# Fitting a minibinder to a phosphoglycerate mutase family protein

This site on a phosphoglycerate mutase family protein from Nocardia huaxiensis poses a mixed chemical problem. A binder must cover hydrophobic side chains set among glutamines on a helix, while accommodating positively charged arginines on neighbouring loops.

Target sequence: MAVLVVRHGLSEANNRHNLGTPAFGAADARLMEFGRQQAALMGQTLRQEHGIDCAAIEVAVSGMARTRETALAAGLVTMTEYPALNEVDQTSDRQTVRRMIDERRLSATALAAAEAVLADPPRETIWITHGLLIAALCRLTGVPETDRFIPRFCEIRRLPLPGR

Starting 80-residue minibinder: MSKLKKKYLKKLKKLIKVLEEAIEAFEEAEKEIIKQFKKLGISVLNIDDPYKPGYGVAKGLTIVKTAKNELKEEIKKLES

Backbone model:
């Protein structure tokens, strides 16, 4: 069975005005208004294209506020937090970010976090998590990489889980 | 009432086709923005960033897709 992995909506943790401040990458950072709009569209997509009853289905979120807010804005109300789904290795260093994009580089920390998720995956079939973790999960499970190595905000990707 | 409902449904379906054409146009604009970012050495990470030139196109695309999906939900209600 495939899992739908979703990147949270645009948040203050992604706001470039917060570079070098505690707000950048902060666990309690809230969604921006556009992020809530992205999440609402993702919820419509789940209902219309995937046949999901968003009011009833259980979803996995990370321990970071922006994933819970994304779920709520999408109409996903029954959620369980999994710290294993937290963002890892978020950086504001421009050289590191440039190399990540140009070389499609993922850190050992990001890959290890994804390995830990795959070794003990959330039971839910929808996971709302973070861009670097999703990229790592896709690489480890063989999901083809497109021009957009890191998913867009609220992008849904289908992740094959090893199974019987 | 049935005749008016059928006419309304046809208009909603026509509007969906127009919105699909708009979505295609926005998607082409995004591809062009990404192409220009790559030429200029500008990061495409978080292209939906409110401080990048593509933000308005990203917002427009989100709004049009939302509008299309709202019409689809209305049609589903009327056909049930």
């Amino acid at each position: 069975m495939a899992v739908l992995v979703v990147r949270h909506g645009l948040s203050e943790a992604n706001n470039r005005h917060n570079l070098g401040t505690p707000a950048f990458g902060a666990a309690d950072a809230r969604l921006m208004e556009f992020g809530r709009q992205q999440a609402a569209l993702m919820g419509q997509t789940l209902r219309q294209e995937h046949g999901i009853d968003c009011a009833a289905i259980e979803v996995a979120v990370s321990g970071m506020a922006r994933t819970r807010e994304t779920a709520l804005a999408a109409g996903l109300v029954t959620m369980t937090e999994y710290p294993a789904l937290n963002e890892v290795d978020q950086t504001s260093d421009r050289q590191t970010v440039r190399r990540m994009i140009d070389e499609r580089r993922l850190s050992a920390t990001a890959l290890a976090a994804a390995e830990a998720v795959l070794a003990d995956p959330p039971r839910e079939t929808i996971w709302i998590t973070h861009g670097l973790l999703i990229a790592a999960l896709c690489r480890l499970t063989g999901v083809p990489e497109t021009d957009r190595f890191i998913p867009r905000f609220c992008e849904i990707r289908r992740l094959p889980l090893p199974g019987r | 009432m049935s005749k008016l409902k059928k006419k309304y449904l046809k208009k909603l379906k026509k509007l969906i086709k127009v919105l699909e054409e708009a979505i295609e146009a926005f998607e082409e604009a995004e591809k062009e923005i990404i192409k220009q970012f790559k030429k200029l050495g500008i990061s495409v990470l978080n292209i939906d960033d409110p401080y990048k030139p593509g933000y308005g196109v990203a917002k427009g695309l989100t709004i049009v897709k939302t509008a299309k999906n709202e019409l689809k939900e209305e049609i589903k209600k009327l056909e049930s």

All structures and outcomes here are computed, with nothing measured in an assay.

Initially, the binder's third helix lies along target F34, Q37 and L41, while its first two helices and a loop meet target R152, F153 and R16. Substituted residues are always the binder's, and their contact partners the target's. Each mutant is compared with the baseline, the best design so far.

## L45→E and D48→E

In the second helix, L45 rests on target I101 and I150, while D48 contacts F34, Q38 and F153. If these substitutions go ahead, the starting design is predicted to be outperformed, so both carry forward. E45 forms a salt bridge with R148, E48 forms one with R152, and both hydrogen-bond to the target's backbone. Pairing acids with arginines plausibly explains the gain.

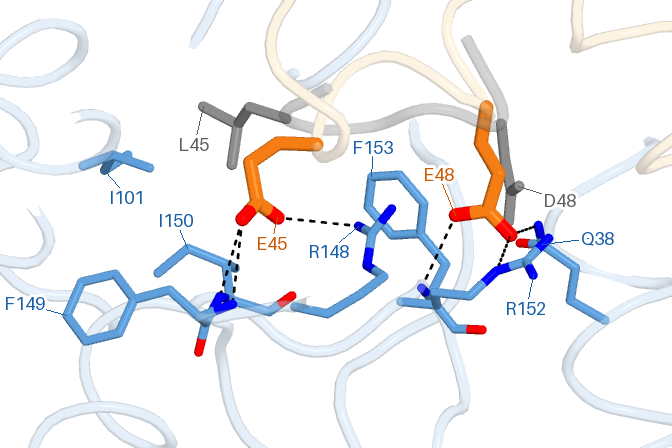
D48→E and L45→E, with old side chains gray, new ones orange and target residues, including R148 and R152, blue. Throughout, dashed lines are the polar contacts of just the one model drawn; the discussion ignores those that don't recur across predictions.

## I47→M and D49→Q

I47 grazes target R148 and R152, and loop residue D49 pairs with R16. Against the target, this mutant is predicted to perform worse than the baseline. The pose shifts, M47 brushes R98, and Q49 moves to F34. Losing the R16 salt bridge, along with binder E30's bridge to R152, may be responsible.

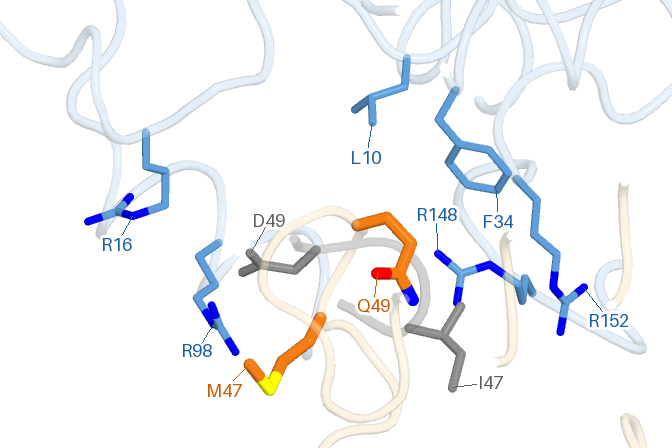
D49→Q and I47→M with target R16, F34 and R98.

## K38→E and D49→S

K38, in the first helix, skims target D147, while D49 holds R16. Once these substitutions are introduced, modelled binding weakens. Neither new residue keeps a steady contact, and binder E45 loses its bridge to R148. Serine may be too short to lie against R16.

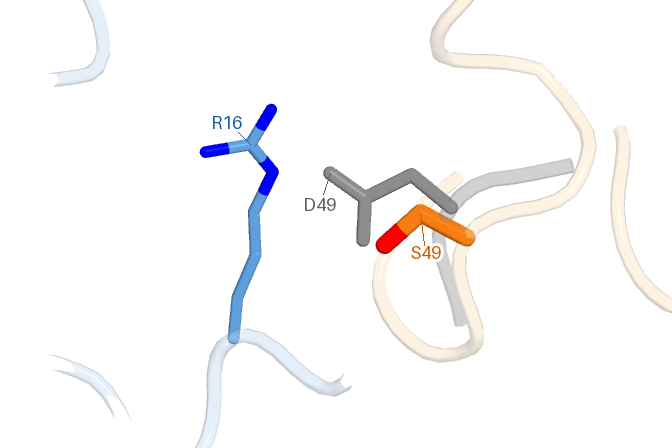
D49→S with target R16.

## D49→N and T66→I

D49 bridges to target R16, and third-helix T66 makes a backbone hydrogen bond to Q44. This mutant is expected to bind more tightly and becomes the baseline. N49 stays against R16 without a charge, while I66 adds packing against Q37, L41 and Q44. The larger hydrophobic side chain probably outweighs the lost salt bridge.

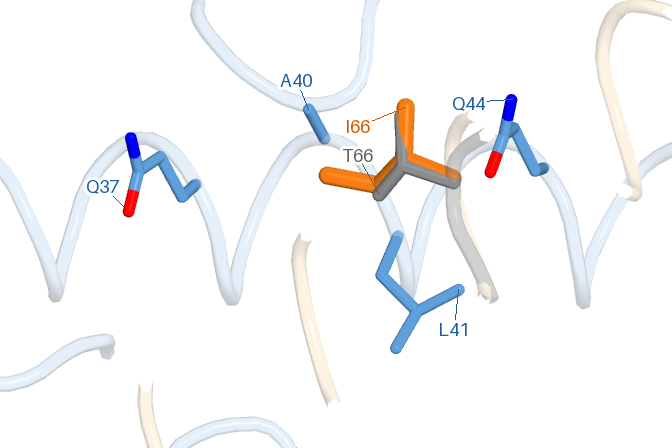
T66→I with target Q37, L41 and Q44.

## K59→Y and A67→S

In the third helix, K59 lies on target F34, and A67 has no steady partner. Under these substitutions, predicted binding is better, and both are kept. Y59 covers Q37 as well as F34, while S67 remains unengaged. The broad aromatic ring is the likelier contributor, though it is not tested alone.

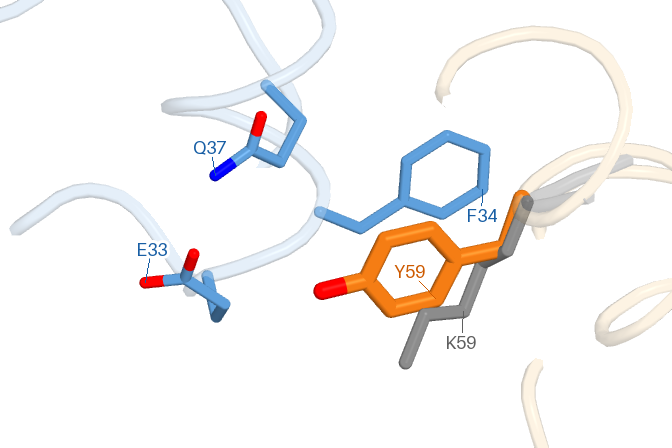
K59→Y with target E33, F34 and Q37.

## E30→N and K38→E

In this baseline, first-helix E30 and K38 form salt bridges with target R152 and D147, respectively. If both are replaced, the baseline is predicted to remain the better binder. Neither N30 nor E38 finds a lasting contact, suggesting that at least one of those charge pairs matters.

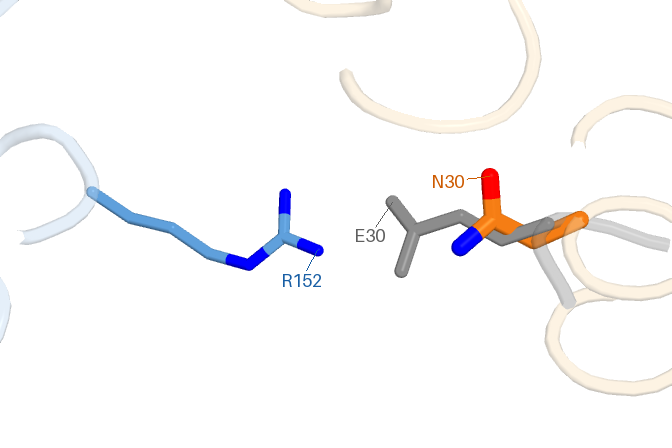
E30→N with target R152.

## T62→Y and N69→T

Along the third helix, T62 sits among target F34, Q37 and L41, and N69 hydrogen-bonds to Q44 and Q48. This mutant performs far worse in the prediction. It cannot be placed reliably, so its contacts are unknown. Tyrosine may be too bulky for the space threonine fills.

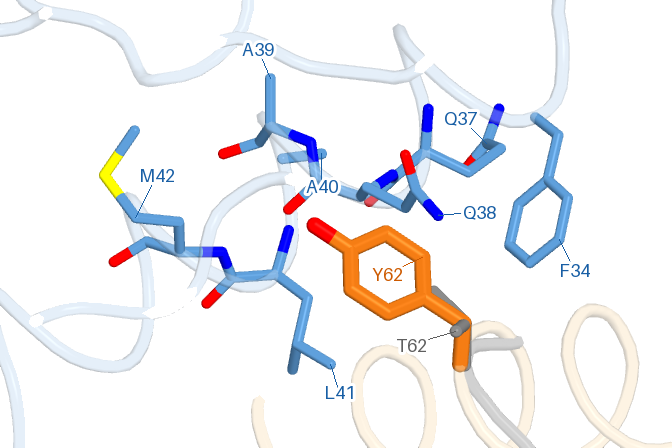
T62→Y laid onto the baseline's pose, with target F34, Q37 and L41.

## E30→D and E45→D

E30 pairs with target R152, while E45 now only brushes I101, R148 and I150. Once both acids are shortened, the design becomes a weaker binder in the model. D30 keeps the salt bridge, and D45 settles against I101 and I150, so these contacts do not explain the decline.

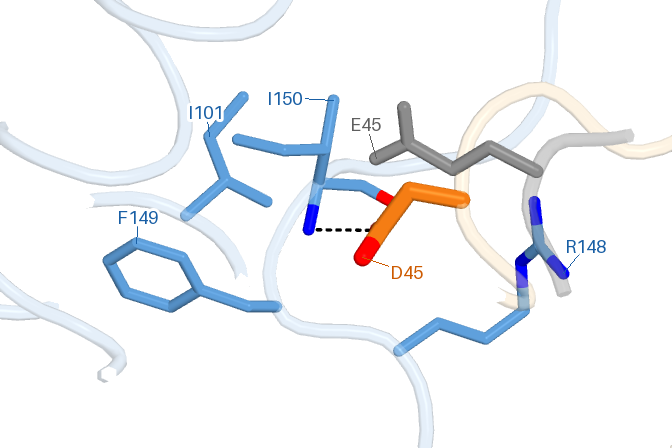
E45→D with target I101, R148 and I150.

## Y55→F and N69→I

Third-helix Y55 leans on target F34, and N69's amide hydrogen-bonds to Q44. This mutant is expected to bind far less tightly than the baseline. F55 and I69 preserve the packing, but isoleucine cannot make that hydrogen bond. This loss may contribute, as may removal of the tyrosine hydroxyl.

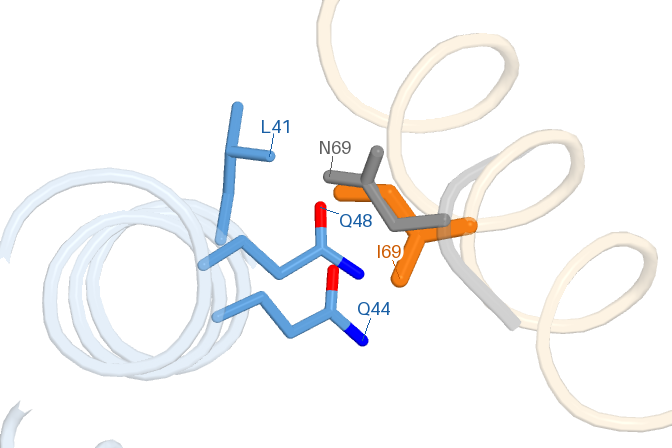
N69→I with target L41, Q44 and Q48.

## E45→M, P50→S and Y59→W

E45 lightly touches target I101, R148 and I150, loop residue P50 grazes N15, and Y59 covers F34 and Q37. Under these substitutions, computed binding is worse. M45 meets I101, S50 skims R16, and W59 trades Q37 for E33. Binder N49 and Y51 lose their packing, perhaps because the loop loosens without proline.

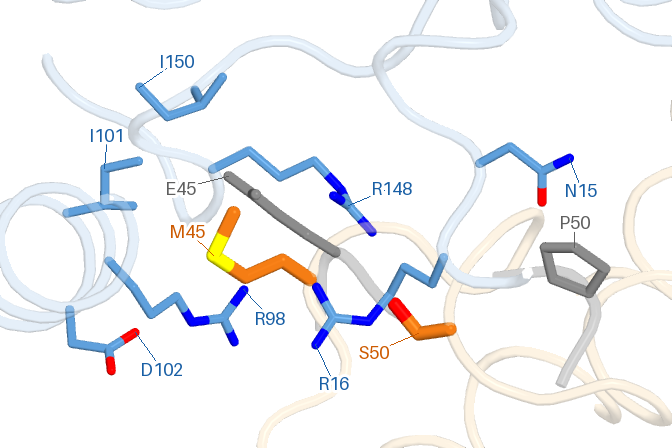
E45→M and P50→S with target N15, R16, I101 and R148.

## V44→P, Y51→G and E73→D

V44 rests on target R148, Y51 rests on H17, and E73 hydrogen-bonds to Q48. With all three replaced, the baseline is predicted to be outperformed, and this mutant takes its place. P44 makes a backbone hydrogen bond to R148, G51 nearly leaves H17, and third-helix D73 adds a salt bridge to R47. Binder E48 also regains hydrogen bonds to Q38 and F153. Better polar pairing at both ends of the site may explain the gain.

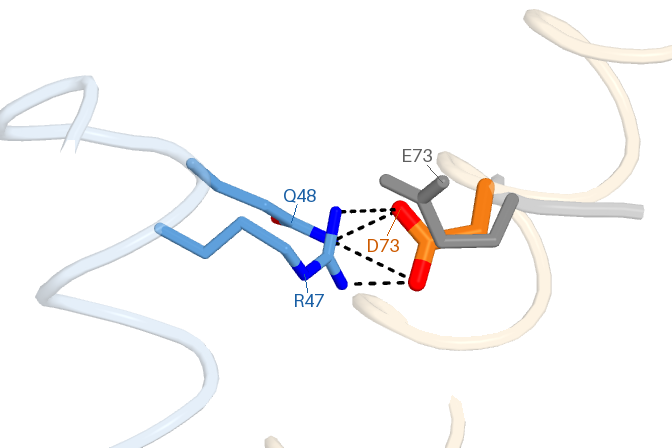
E73→D with target R47 and Q48.

## E48→D and P50→G

E48 engages target Q38, R152 and F153, while P50 now lies against M32. This mutant is predicted to perform worse against the target. D48 bridges to R148 and R152 but lacks glutamate's hydrogen bonds, and G50 leaves M32. Reach may matter beyond charge, although added loop flexibility could also hurt.

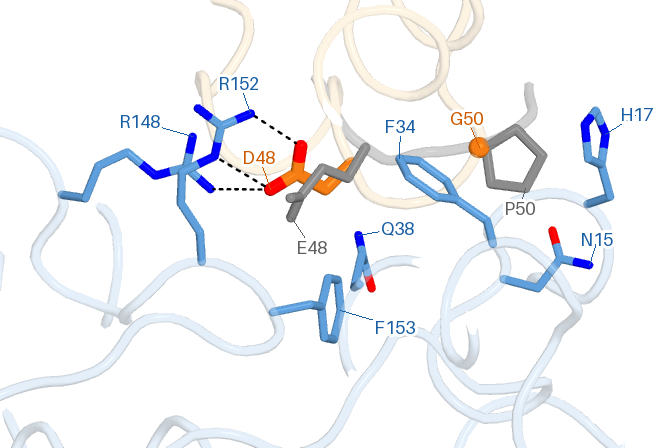
E48→D and P50→G with target H17, Q38, R148, R152 and F153.

## S43→T and Y59→F

Loop residue S43 grazes target D102, and Y59 spans F34 and Q37. Once these substitutions are made, predicted binding weakens. T43 has no steady partner, while F59 keeps the ring's contacts and adds E33. The cost may be indirect, since binder E48 loses its hydrogen bonds.

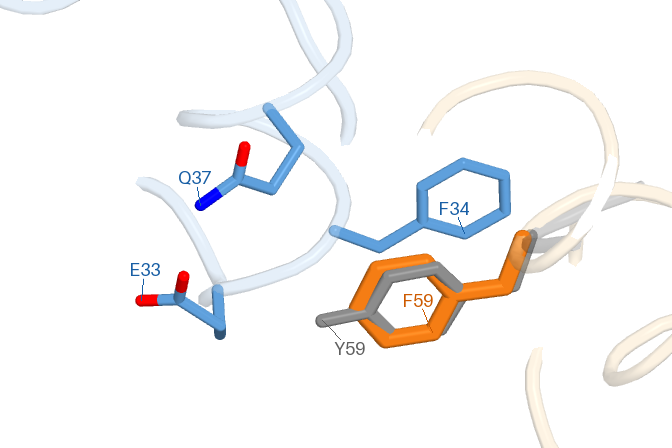
Y59→F with target E33, F34 and Q37.

## E30→Y and Y55→W

E30 bridges to target R152, and Y55 nestles against L10 and F34. This mutant is expected to bind much less tightly. Both new rings keep the same partners, but Y30 cannot form a salt bridge, and binder P44 and E48 lose contacts. Lost charge and added bulk are both plausible causes.

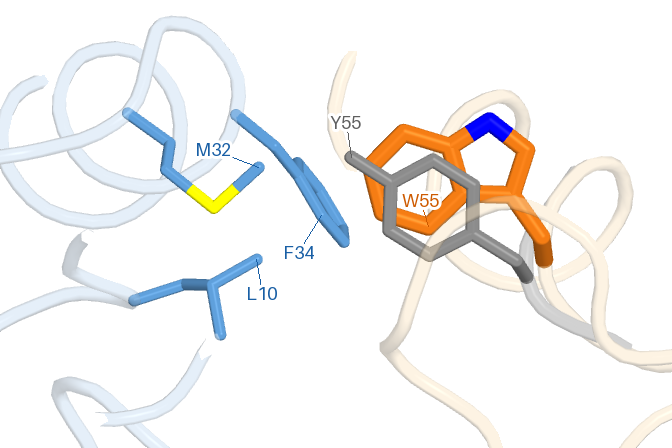
Y55→W with target L10, M32 and F34.

## N46→D, I47→E and D73→R

N46 skims target R16, I47 skims R148 and R152, and D73 pairs with R47. Under these substitutions, modelled binding is far worse. D46 bridges to R16 and R98, and E47 to R148 and R152, yet R73 loses the R47 pairing. That charge reversal, or the cost of stripping water from clustered acids, may outweigh the new bridges.

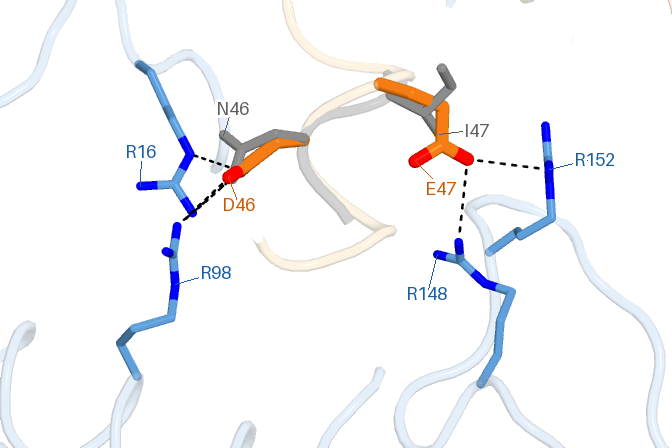
I47→E and N46→D with target R16, R98, R148 and R152.

## N46→D, Y55→L and N69→G

N46 brushes target R16, Y55 covers L10 and F34, and N69 engages Q44 and Q48. If these substitutions go ahead, the baseline is predicted to stay the better binder. D46 remains peripheral, L55 loses L10, and G69 keeps only a backbone hydrogen bond to Q48. The smaller side chains probably leave the third helix less well seated.

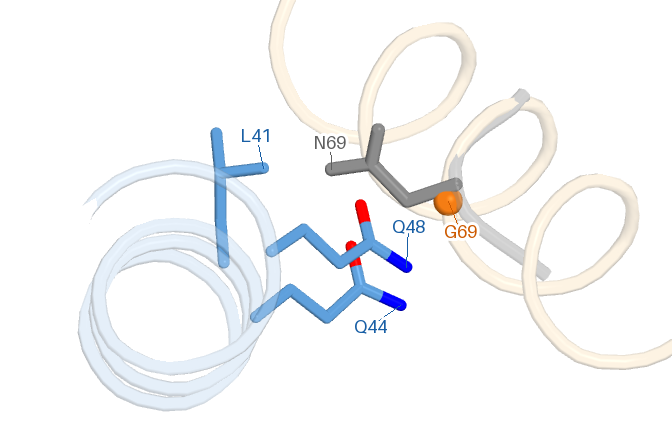
N69→G with target L41, Q44 and Q48.

## E30→R and Y59→R

E30 pairs with target R152, and Y59 lies across F34 and Q37. Against the target, this mutant's predicted performance falls below the baseline's. R30 puts a positive charge beside R152, R59 retains only F34, and binder E48 loses its salt bridge. Repulsion likely contributes.

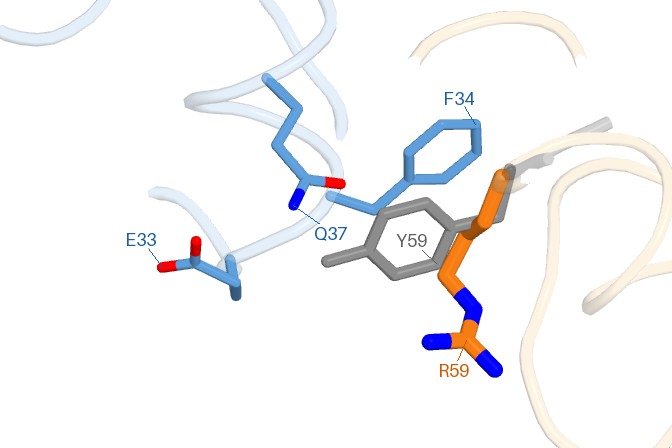
Y59→R with target E33, F34 and Q37.

## The combined substitutions

The best design carries V44→P, L45→E, D48→E, D49→N, Y51→G, K59→Y, T66→I, A67→S and E73→D. It is predicted to bind far better than the start, with a confidently modelled interface.

Final sequence: MSKLKKKYLKKLKKLIKVLEEAIEAFEEAEKEIIKQFKKLGISPENIENPGKPGYGVAYGLTIVKISKNELKDEIKKLES

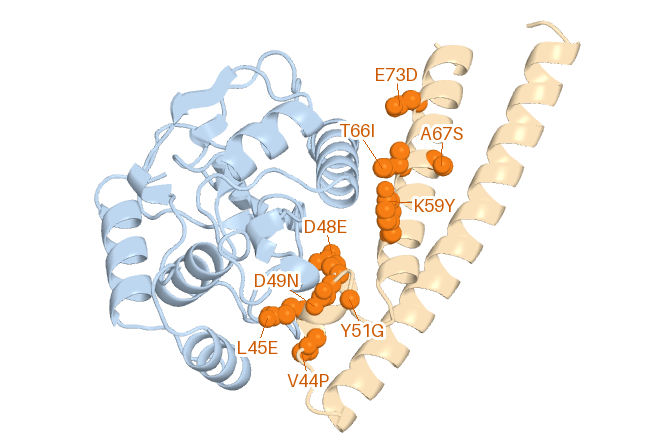
The final complex, with the target pale blue, the binder pale orange and substituted side chains as orange spheres.

## What this target wants

Because every mutant combines substitutions, preferences at single positions are inferences. On the binder's third helix, the predictions favor tyrosines at 55 and 59 around target F34, compact threonine at 62, and hydrophobic isoleucine at 66 against target L41. Farther along, they favor an amide at 69 for target Q44 and an acid at 73 for target R47.

Across the site, they favor glutamates at binder positions 30 and 48 beside target R152, with E48 also reaching Q38 and the backbone of F153. The binder's loop fares best with N49 against target R16 and proline retained at 50.

The predictions disfavor positive charge at binder positions 30 and 73, shortened acids at 30 and 48, extra bulk at 55 and 62, and loss of the amide at 69. Extra acids at 46 and 47 also warrant caution, since more salt bridges do not guarantee better predicted binding.